The target is the heme-binding protein from Pseudomonas.

Target sequence: MKTKRVLGLADAELMLVASMEKATRENWKVSMAVVDEAGCLMTFRKLDGASVSSVQTAIEKARSAAVTRRPTKFFEDMVAEGRSGASMIHGVFPIEGGLPIVVEGEVVGGFAVSGLRSQLDIVLVETGLQALAAHQER

Starting nanobody, numbered sequentially along the chain: EVQLVESGGGLVQPGRSLTLSCAASGFDQSHTNMGWYRQAPGKQRELVAAILLSVTDYADSVKGRFTISRDNAKNSIYLQMNSLRPEDTALYYCAAFDYTKLKLYWGQGTQVTVSS

The two are predicted to dock like this:
Amino acid sequence: MKTKRVLGLADAELMLVASMEKATRENWKVSMAVVDEAGCLMTFRKLDGASVSSVQTAIEKARSAAVTRRPTKFFEDMVAEGRSGASMIHGVFPIEGGLPIVVEGEVVGGFAVSGLRSQLDIVLVETGLQALAAHQER
Amino acid sequence: EVQLVESGGGLVQPGRSLTLSCAASGFDQSHTNMGWYRQAPGKQRELVAAILLSVTDYADSVKGRFTISRDNAKNSIYLQMNSLRPEDTALYYCAAFDYTKLKLYWGQGTQVTVSS
Repeated sequence: MKTKRVLGLADAELMLVASMEKATRENWKVSMAVVDEAGCLMTFRKLDGASVSSVQTAIEKARSAAVTRRPTKFFEDMVAEGRSGASMIHGVFPIEGGLPIVVEGEVVGGFAVSGLRSQLDIVLVETGLQALAAHQER
Repeated sequence: EVQLVESGGGLVQPGRSLTLSCAASGFDQSHTNMGWYRQAPGKQRELVAAILLSVTDYADSVKGRFTISRDNAKNSIYLQMNSLRPEDTALYYCAAFDYTKLKLYWGQGTQVTVSS
């Protein structure tokens, strides 16, 4: 049998709190989701005023990042380059806003935001990932 | 190996301008958030400005006065600091975040002193 590190709820909450604080300061209205390495939802926030569509979109982006082990933008770019079959790959959500959570070279989950232009969604994702990085270095 | 080398700090009078530069190597800029942080004596290090691709983010205290930019051909980022104030006095650090390693990288820092 192999052992592996898994993302804990405390780590997931730490990321969400950091991203939520940034979004609140900017008055950005988003949904945010953290999933585990299998793409199962661990924690979620819908900020007041976030669109209804942002809820499931954030969850699907996070799942896609975890399952495919790639940024969701990777597949968005493939579609934009004319490889439209990329959107049919199982587990893919081809819209920027989700990143895999990588610890010691292993994907332990996915983190995503939806509700803004996709470039700003990813700023919030990176905010939470940077908070996790800083915490791990302590 | 990621390396970040800051330059351009110095002593300037209030109301004047400086440009900081950070030369970067050892990473793929397309996946890396880069930015400027600062630490004044006795204070915690704080974000000043960050850039990912073309999207920028600023601390409230510097909005409208500071501008971050990137030159991908030179693997460099810049911080244009206008209308400098004594409270901008700090050691300024270039930083890079690589999400694929969950790692923050830091330069050595360049001192900016705003004083009469």

Every structure and outcome here comes from computation rather than measurement.

## Round 1: N33Y

The N33Y variant is predicted to keep about the binding strength of the starting design. In the binder's CDR1, Asn33 only grazes target Glu126 and Gln130. The larger tyrosine rests against Gln130 without a clear benefit, so the start remains the working design.

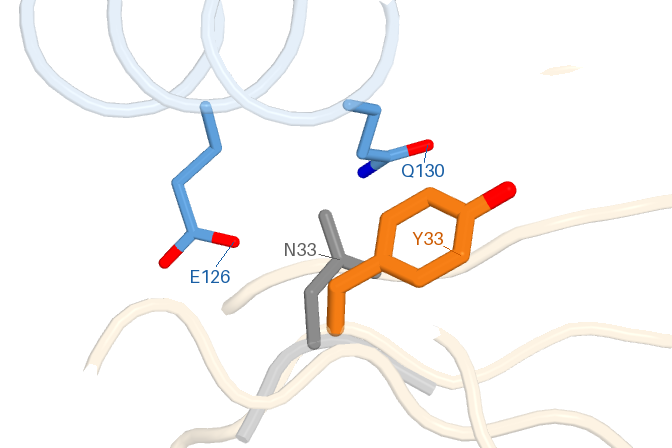
N33Y beside target Glu126 and Gln130, with the old side chain gray, the new one orange and target residues blue. These views use one predicted model apiece and draw its polar contacts as dashes; a bond that most other predictions lack is treated as absent in the text.

## Round 2: L102D

With L102D, binding is predicted to be far poorer. Leu102 in CDR3 lies against target Leu129, Leu132 and Ala133, a nonpolar helix surface where burying a carboxylate would probably be costly. The variant has no reliable binding pose, and leucine stays.

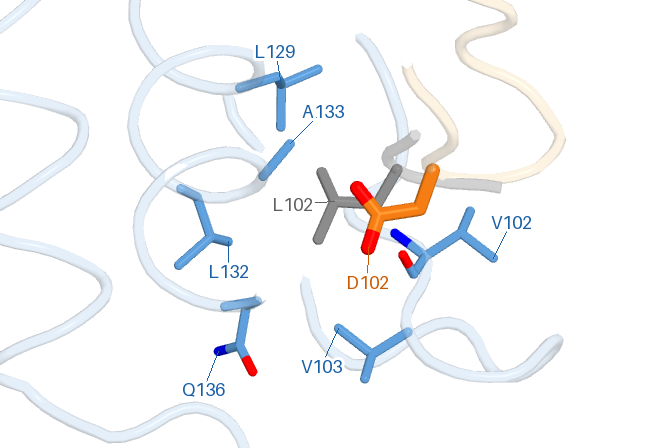
L102D overlaid on the earlier pose, near target Leu129, Leu132 and Ala133.

## Round 3: N33Y/L102F

For N33Y/L102F, the predicted effect on binding is strongly favorable. Binder Tyr33 packs against target Glu126, Thr127 and Gln130, while Phe102 keeps leucine's partners and reaches target Val102 and Val103 on a strand.

Elsewhere, binder Tyr37 gains a hydrogen bond to target Gln130, Val55 meets target Trp28, and Thr56 makes a backbone hydrogen bond to target Lys22. Binder Asp57 is no longer close to the like-charged target Glu26, and Tyr99 loses target Pro100. Since N33Y alone is neutral, the larger rings may work together to settle the interface. Both enter the working design.

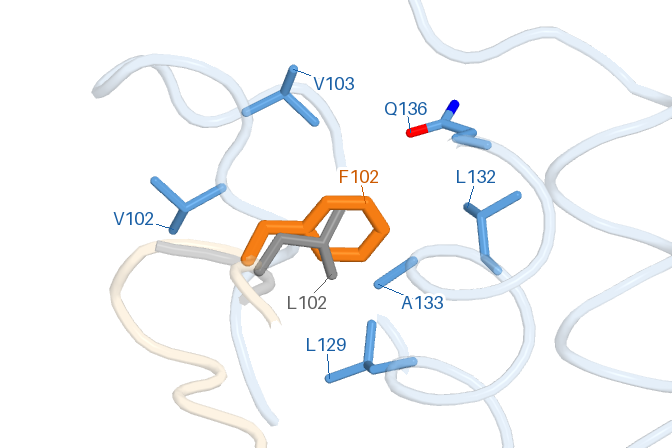
L102F among target Val102, Val103, Leu129, Leu132 and Ala133.

## Round 4: Y33H

Next is Y33H, and predicted affinity drops sharply. Tyrosine covers target Glu126, Thr127 and Gln130, whereas the histidine variant cannot be placed with confidence. Imidazole may suit this stretch of helix poorly, though the contacts do not say why. Tyr33 stays.

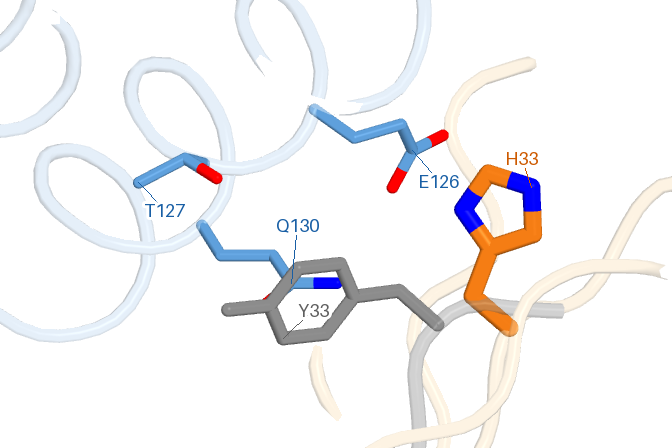
Y33H beside target Glu126, Thr127 and Gln130.

## Round 5: D57Y

The modelled interaction of D57Y is far weaker than the working design's. Asp57 in CDR2 forms salt bridges with target Lys22 and Arg25. A bulky, neutral tyrosine cannot replace that charge pairing, which may be why no convincing complex emerges. The change is dropped.

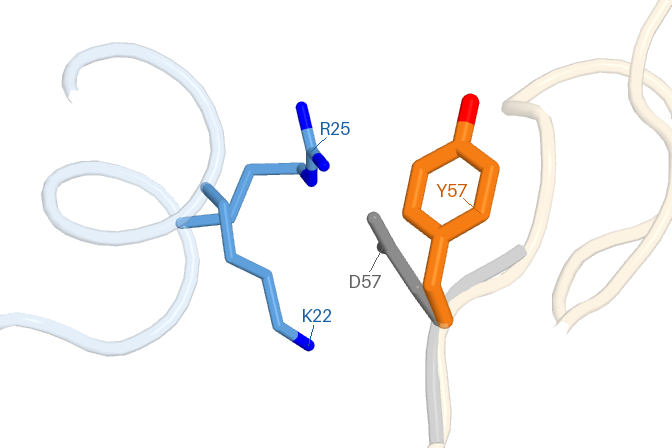
D57Y overlaid on the earlier pose, next to target Lys22 and Arg25.

## Round 6: D57W/F97L

If D57W/F97L is made, binding is expected to be much poorer. The binder gives up the charge facing target Lys22 and Arg25, along with the CDR3 ring lying on target Leu129, Gln130 and Ala133. No dependable pose results, and this round cannot divide the blame. Neither change is kept.

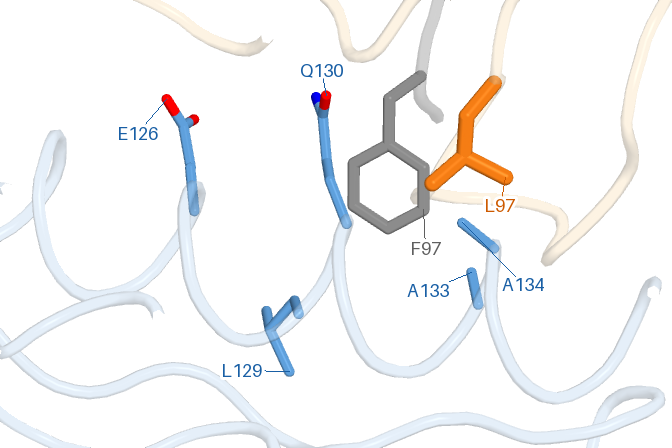
F97L near target Leu129, Gln130 and Ala133.

## Round 7: L52F/F97K

The computed verdict on L52F/F97K is strongly unfavorable. Leu52 in CDR2 sits against target Val123 and Glu126, where phenylalanine might be crowded, while Lys97 puts a charge where a ring met target Leu129 and Ala133. Either could account for the uncertain placement, and the pair is set aside.

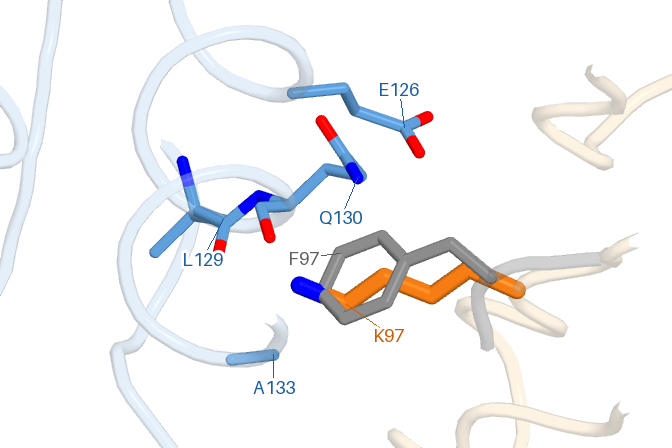
F97K overlaid on the earlier pose, near target Glu126, Leu129, Gln130 and Ala133.

## Round 8: H31K

With H31K, predicted affinity improves. His31 in CDR1 only brushes target Glu126, lysine finds no steady partner, and binder Phe102 loses its contact with target Val102. These contacts do not explain the gain, although longer-range attraction to Glu126 is conceivable. H31K joins the working design.

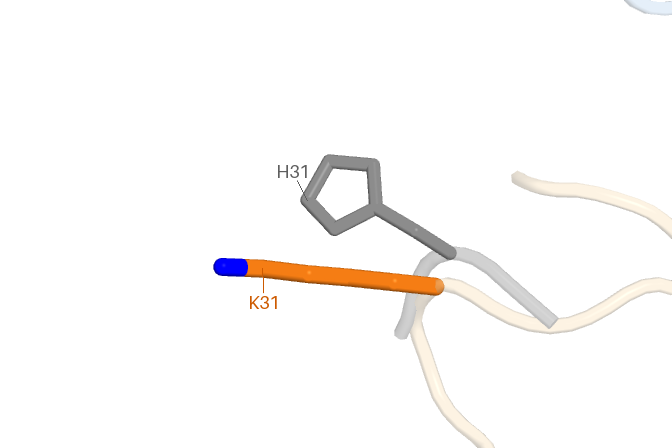
H31K, with no target residue close enough to draw.

## Round 9: Y33A

The Y33A variant loses predicted binding strength against the working design. Tyr33 now hydrogen-bonds to target Gln130 as well as packing along Glu126, Thr127 and Gln130. Alanine scarcely reaches that helix, so the lost packing and hydrogen bond are the likely cost. Tyrosine is retained.

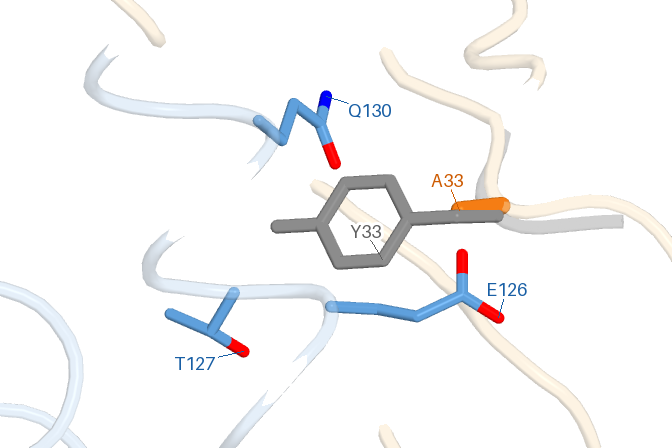
Y33A facing target Glu126, Thr127 and Gln130.

## Round 10: L53Y/V55D

With L53Y/V55D in CDR2, binding is expected to be better. Tyr53 leans on target Gln119 just as leucine did. Asp55 gives up valine's contact with target Trp28, keeps Val123 and adds a salt bridge to Lys22.

Binder Asp55 and Asp57 now both sit near the negative charge of target Glu26. The new salt bridge may outweigh that repulsion, but the tyrosine could also contribute, and neither change is tested alone. Both carry forward.

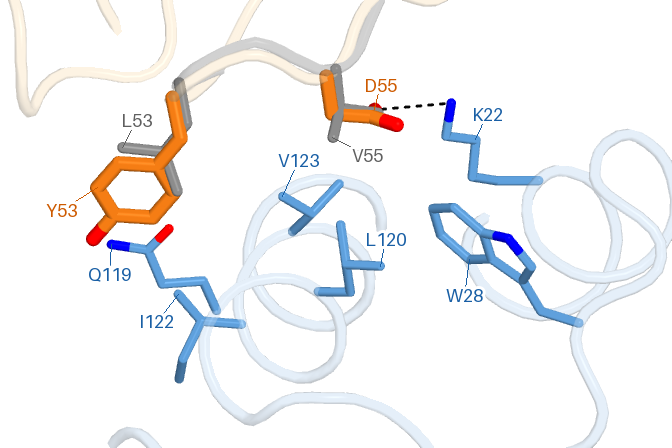
L53Y/V55D with target Lys22, Trp28, Gln119 and Val123.

## Round 11: L52D

L52D is predicted to be highly unfavorable for binding. Leucine packs against target Val123 and Glu126, while the aspartate variant has no trustworthy pose. It probably suffers both from removing nonpolar surface beside the valine and from bringing an acid toward the glutamate. Leu52 stays.

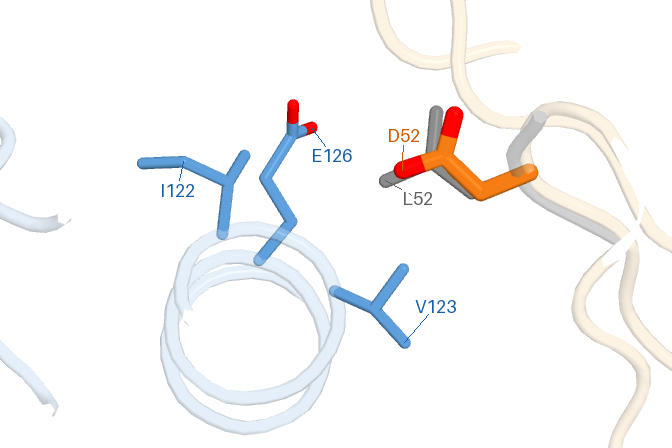
L52D overlaid on the earlier pose, beside target Ile122, Val123 and Glu126.

## Round 12: D57Y/F102R

Next comes D57Y/F102R, and computed affinity worsens greatly. The pair removes the salt bridges from position 57 to target Lys22 and Arg25 and puts a charge where binder Phe102 covered target Val102, Leu129, Leu132 and Ala133. No reliable complex is found. D57Y was already very damaging alone, so arginine's share is unknown. Both are discarded.

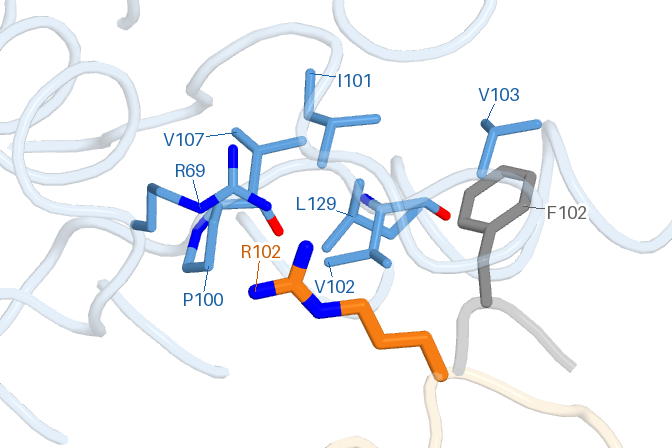
F102R overlaid on the earlier pose, near target Val102, Val103 and Leu129.

## Round 13: F97K

The F97K variant's predicted interaction is much weaker than the working design's. Phe97 lies across target Leu129, Gln130 and Ala133, and lysine alone is enough to leave the pose unresolved. This suggests that the patch prefers a broad nonpolar face to a flexible, charged chain. Phe97 stays.

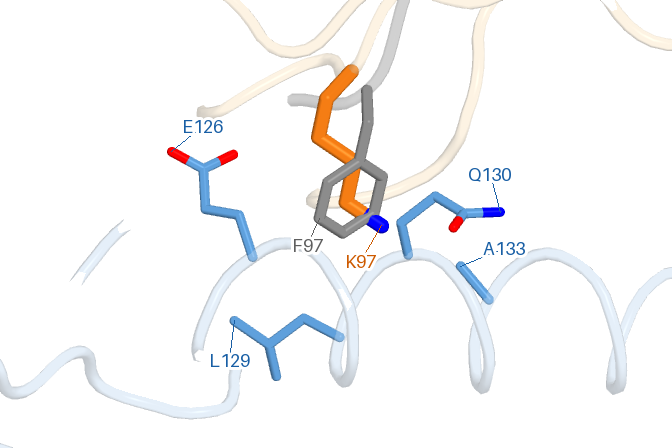
F97K overlaid on the earlier pose, facing target Leu129, Gln130 and Ala133.

## Round 14: D57W

If D57W is made, expect far poorer binding. Tryptophan rests on target Arg25 but forfeits aspartate's salt bridges to Lys22 and Arg25.

There are apparent compensations. Binder Tyr58 gains a backbone hydrogen bond and Asp60 a salt bridge, both to target Arg25, while binder Lys63 is no longer near that arginine and Phe102 reaches target Val103. These seem unable to replace the charge pairing at position 57, and aspartate is kept.

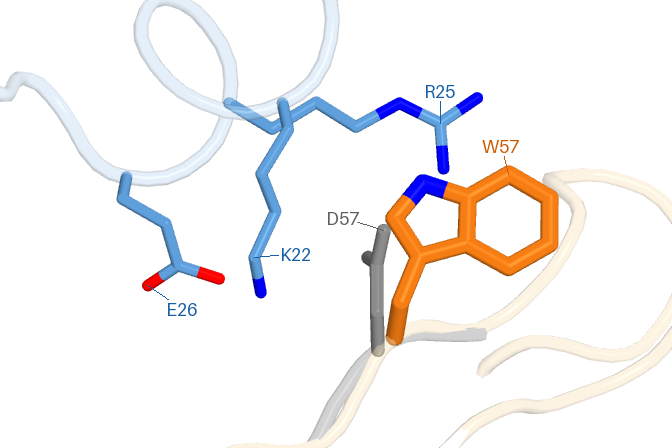
D57W beside target Lys22, Arg25 and Glu26.

## Round 15: T100E

For T100E, the computed call on binding is neutral. Threonine and glutamate at this CDR3 position both merely skim target Val102, so the added charge probably has little to act on. The working design keeps Thr100.

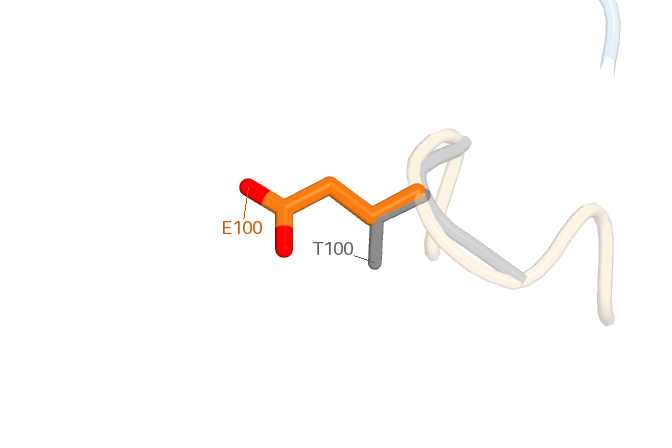
T100E, with no target residue near enough to show.

## Round 16: F97D/Y99N

With F97D/Y99N, predicted affinity falls steeply. Binder Phe97 covers target Leu129, Gln130 and Ala133, and Tyr99 lies against target Pro71, Leu99 and Glu126. Short polar replacements presumably strip away much of this CDR3 packing, and the variant cannot be confidently positioned. Their separate effects are unknown, and neither is kept.

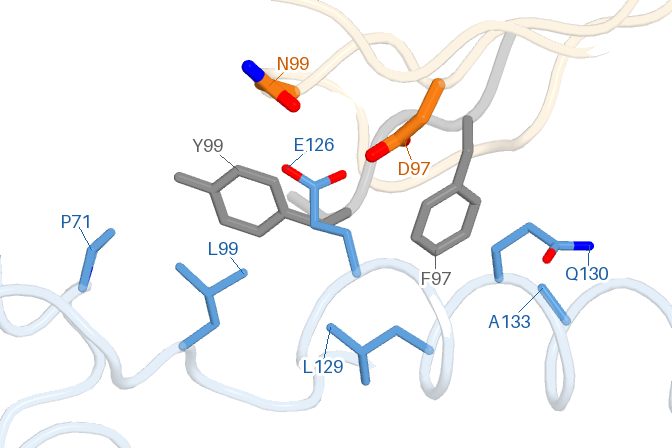
F97D/Y99N overlaid on the earlier pose, near target Pro71, Leu99, Leu129 and Ala133.

## Round 17: F102L

The F102L variant roughly keeps the working design's predicted strength. Leucine loses target Val102 but still covers Leu129, Leu132 and Ala133. That helix patch appears sufficient here, so any advantage of phenylalanine in round 3 probably depends on the surrounding sequence. Phe102 stays.

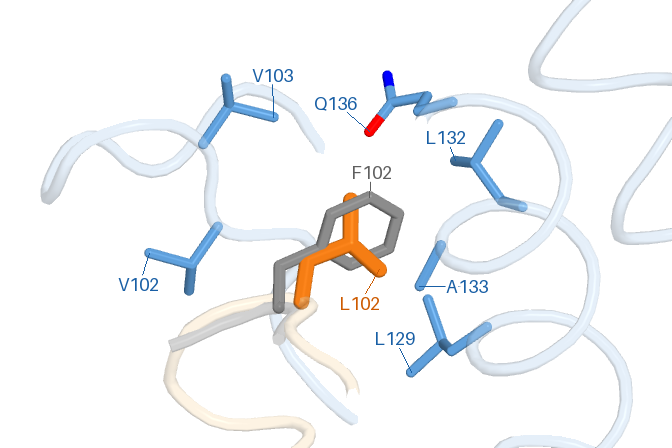
F102L among target Val102, Leu129, Leu132 and Ala133.

## The final design

The best design overall carries H31K/N33Y/L53Y/V55D/L102F. It has a confidently modelled interface and is predicted to bind far better than the start.

Final sequence: EVQLVESGGGLVQPGRSLTLSCAASGFDQSKTYMGWYRQAPGKQRELVAAILYSDTDYADSVKGRFTISRDNAKNSIYLQMNSLRPEDTALYYCAAFDYTKFKLYWGQGTQVTVSS

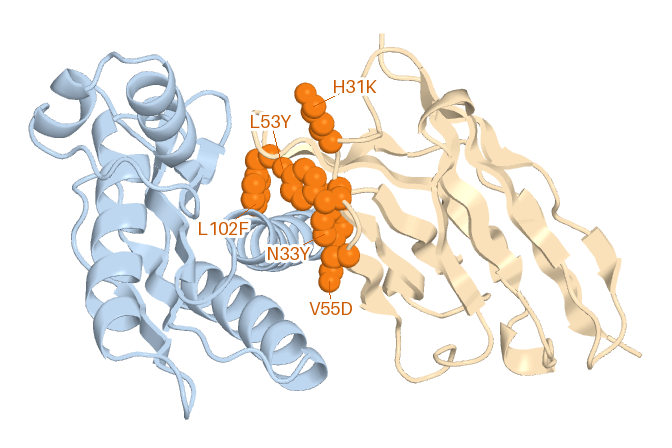
The final complex, with the target pale blue, the binder pale orange and side chains that differ from the start as orange spheres.

The predictions favor aromatic and nonpolar packing along the target helix from Val123 to Ala133. That means leucine at binder position 52, phenylalanine at 97, and either phenylalanine or leucine at 102. At 33, tyrosine both packs and hydrogen-bonds to target Gln130, and it outranks alanine and histidine, although alone it only matches asparagine. Binder Tyr99 extends the packing to target Pro71 and Leu99 but is never tested separately.

Opposite target Lys22 and Arg25, the predictions favor negative charge, above all binder Asp57. Asp55 with Tyr53 is favored as a pair, Lys31 helps without a steady contact, and position 100 accepts threonine or glutamate. The changes to avoid are aromatics in place of Asp57 and charges at the nonpolar contacts, such as aspartate at 52 or 102 and lysine at 97.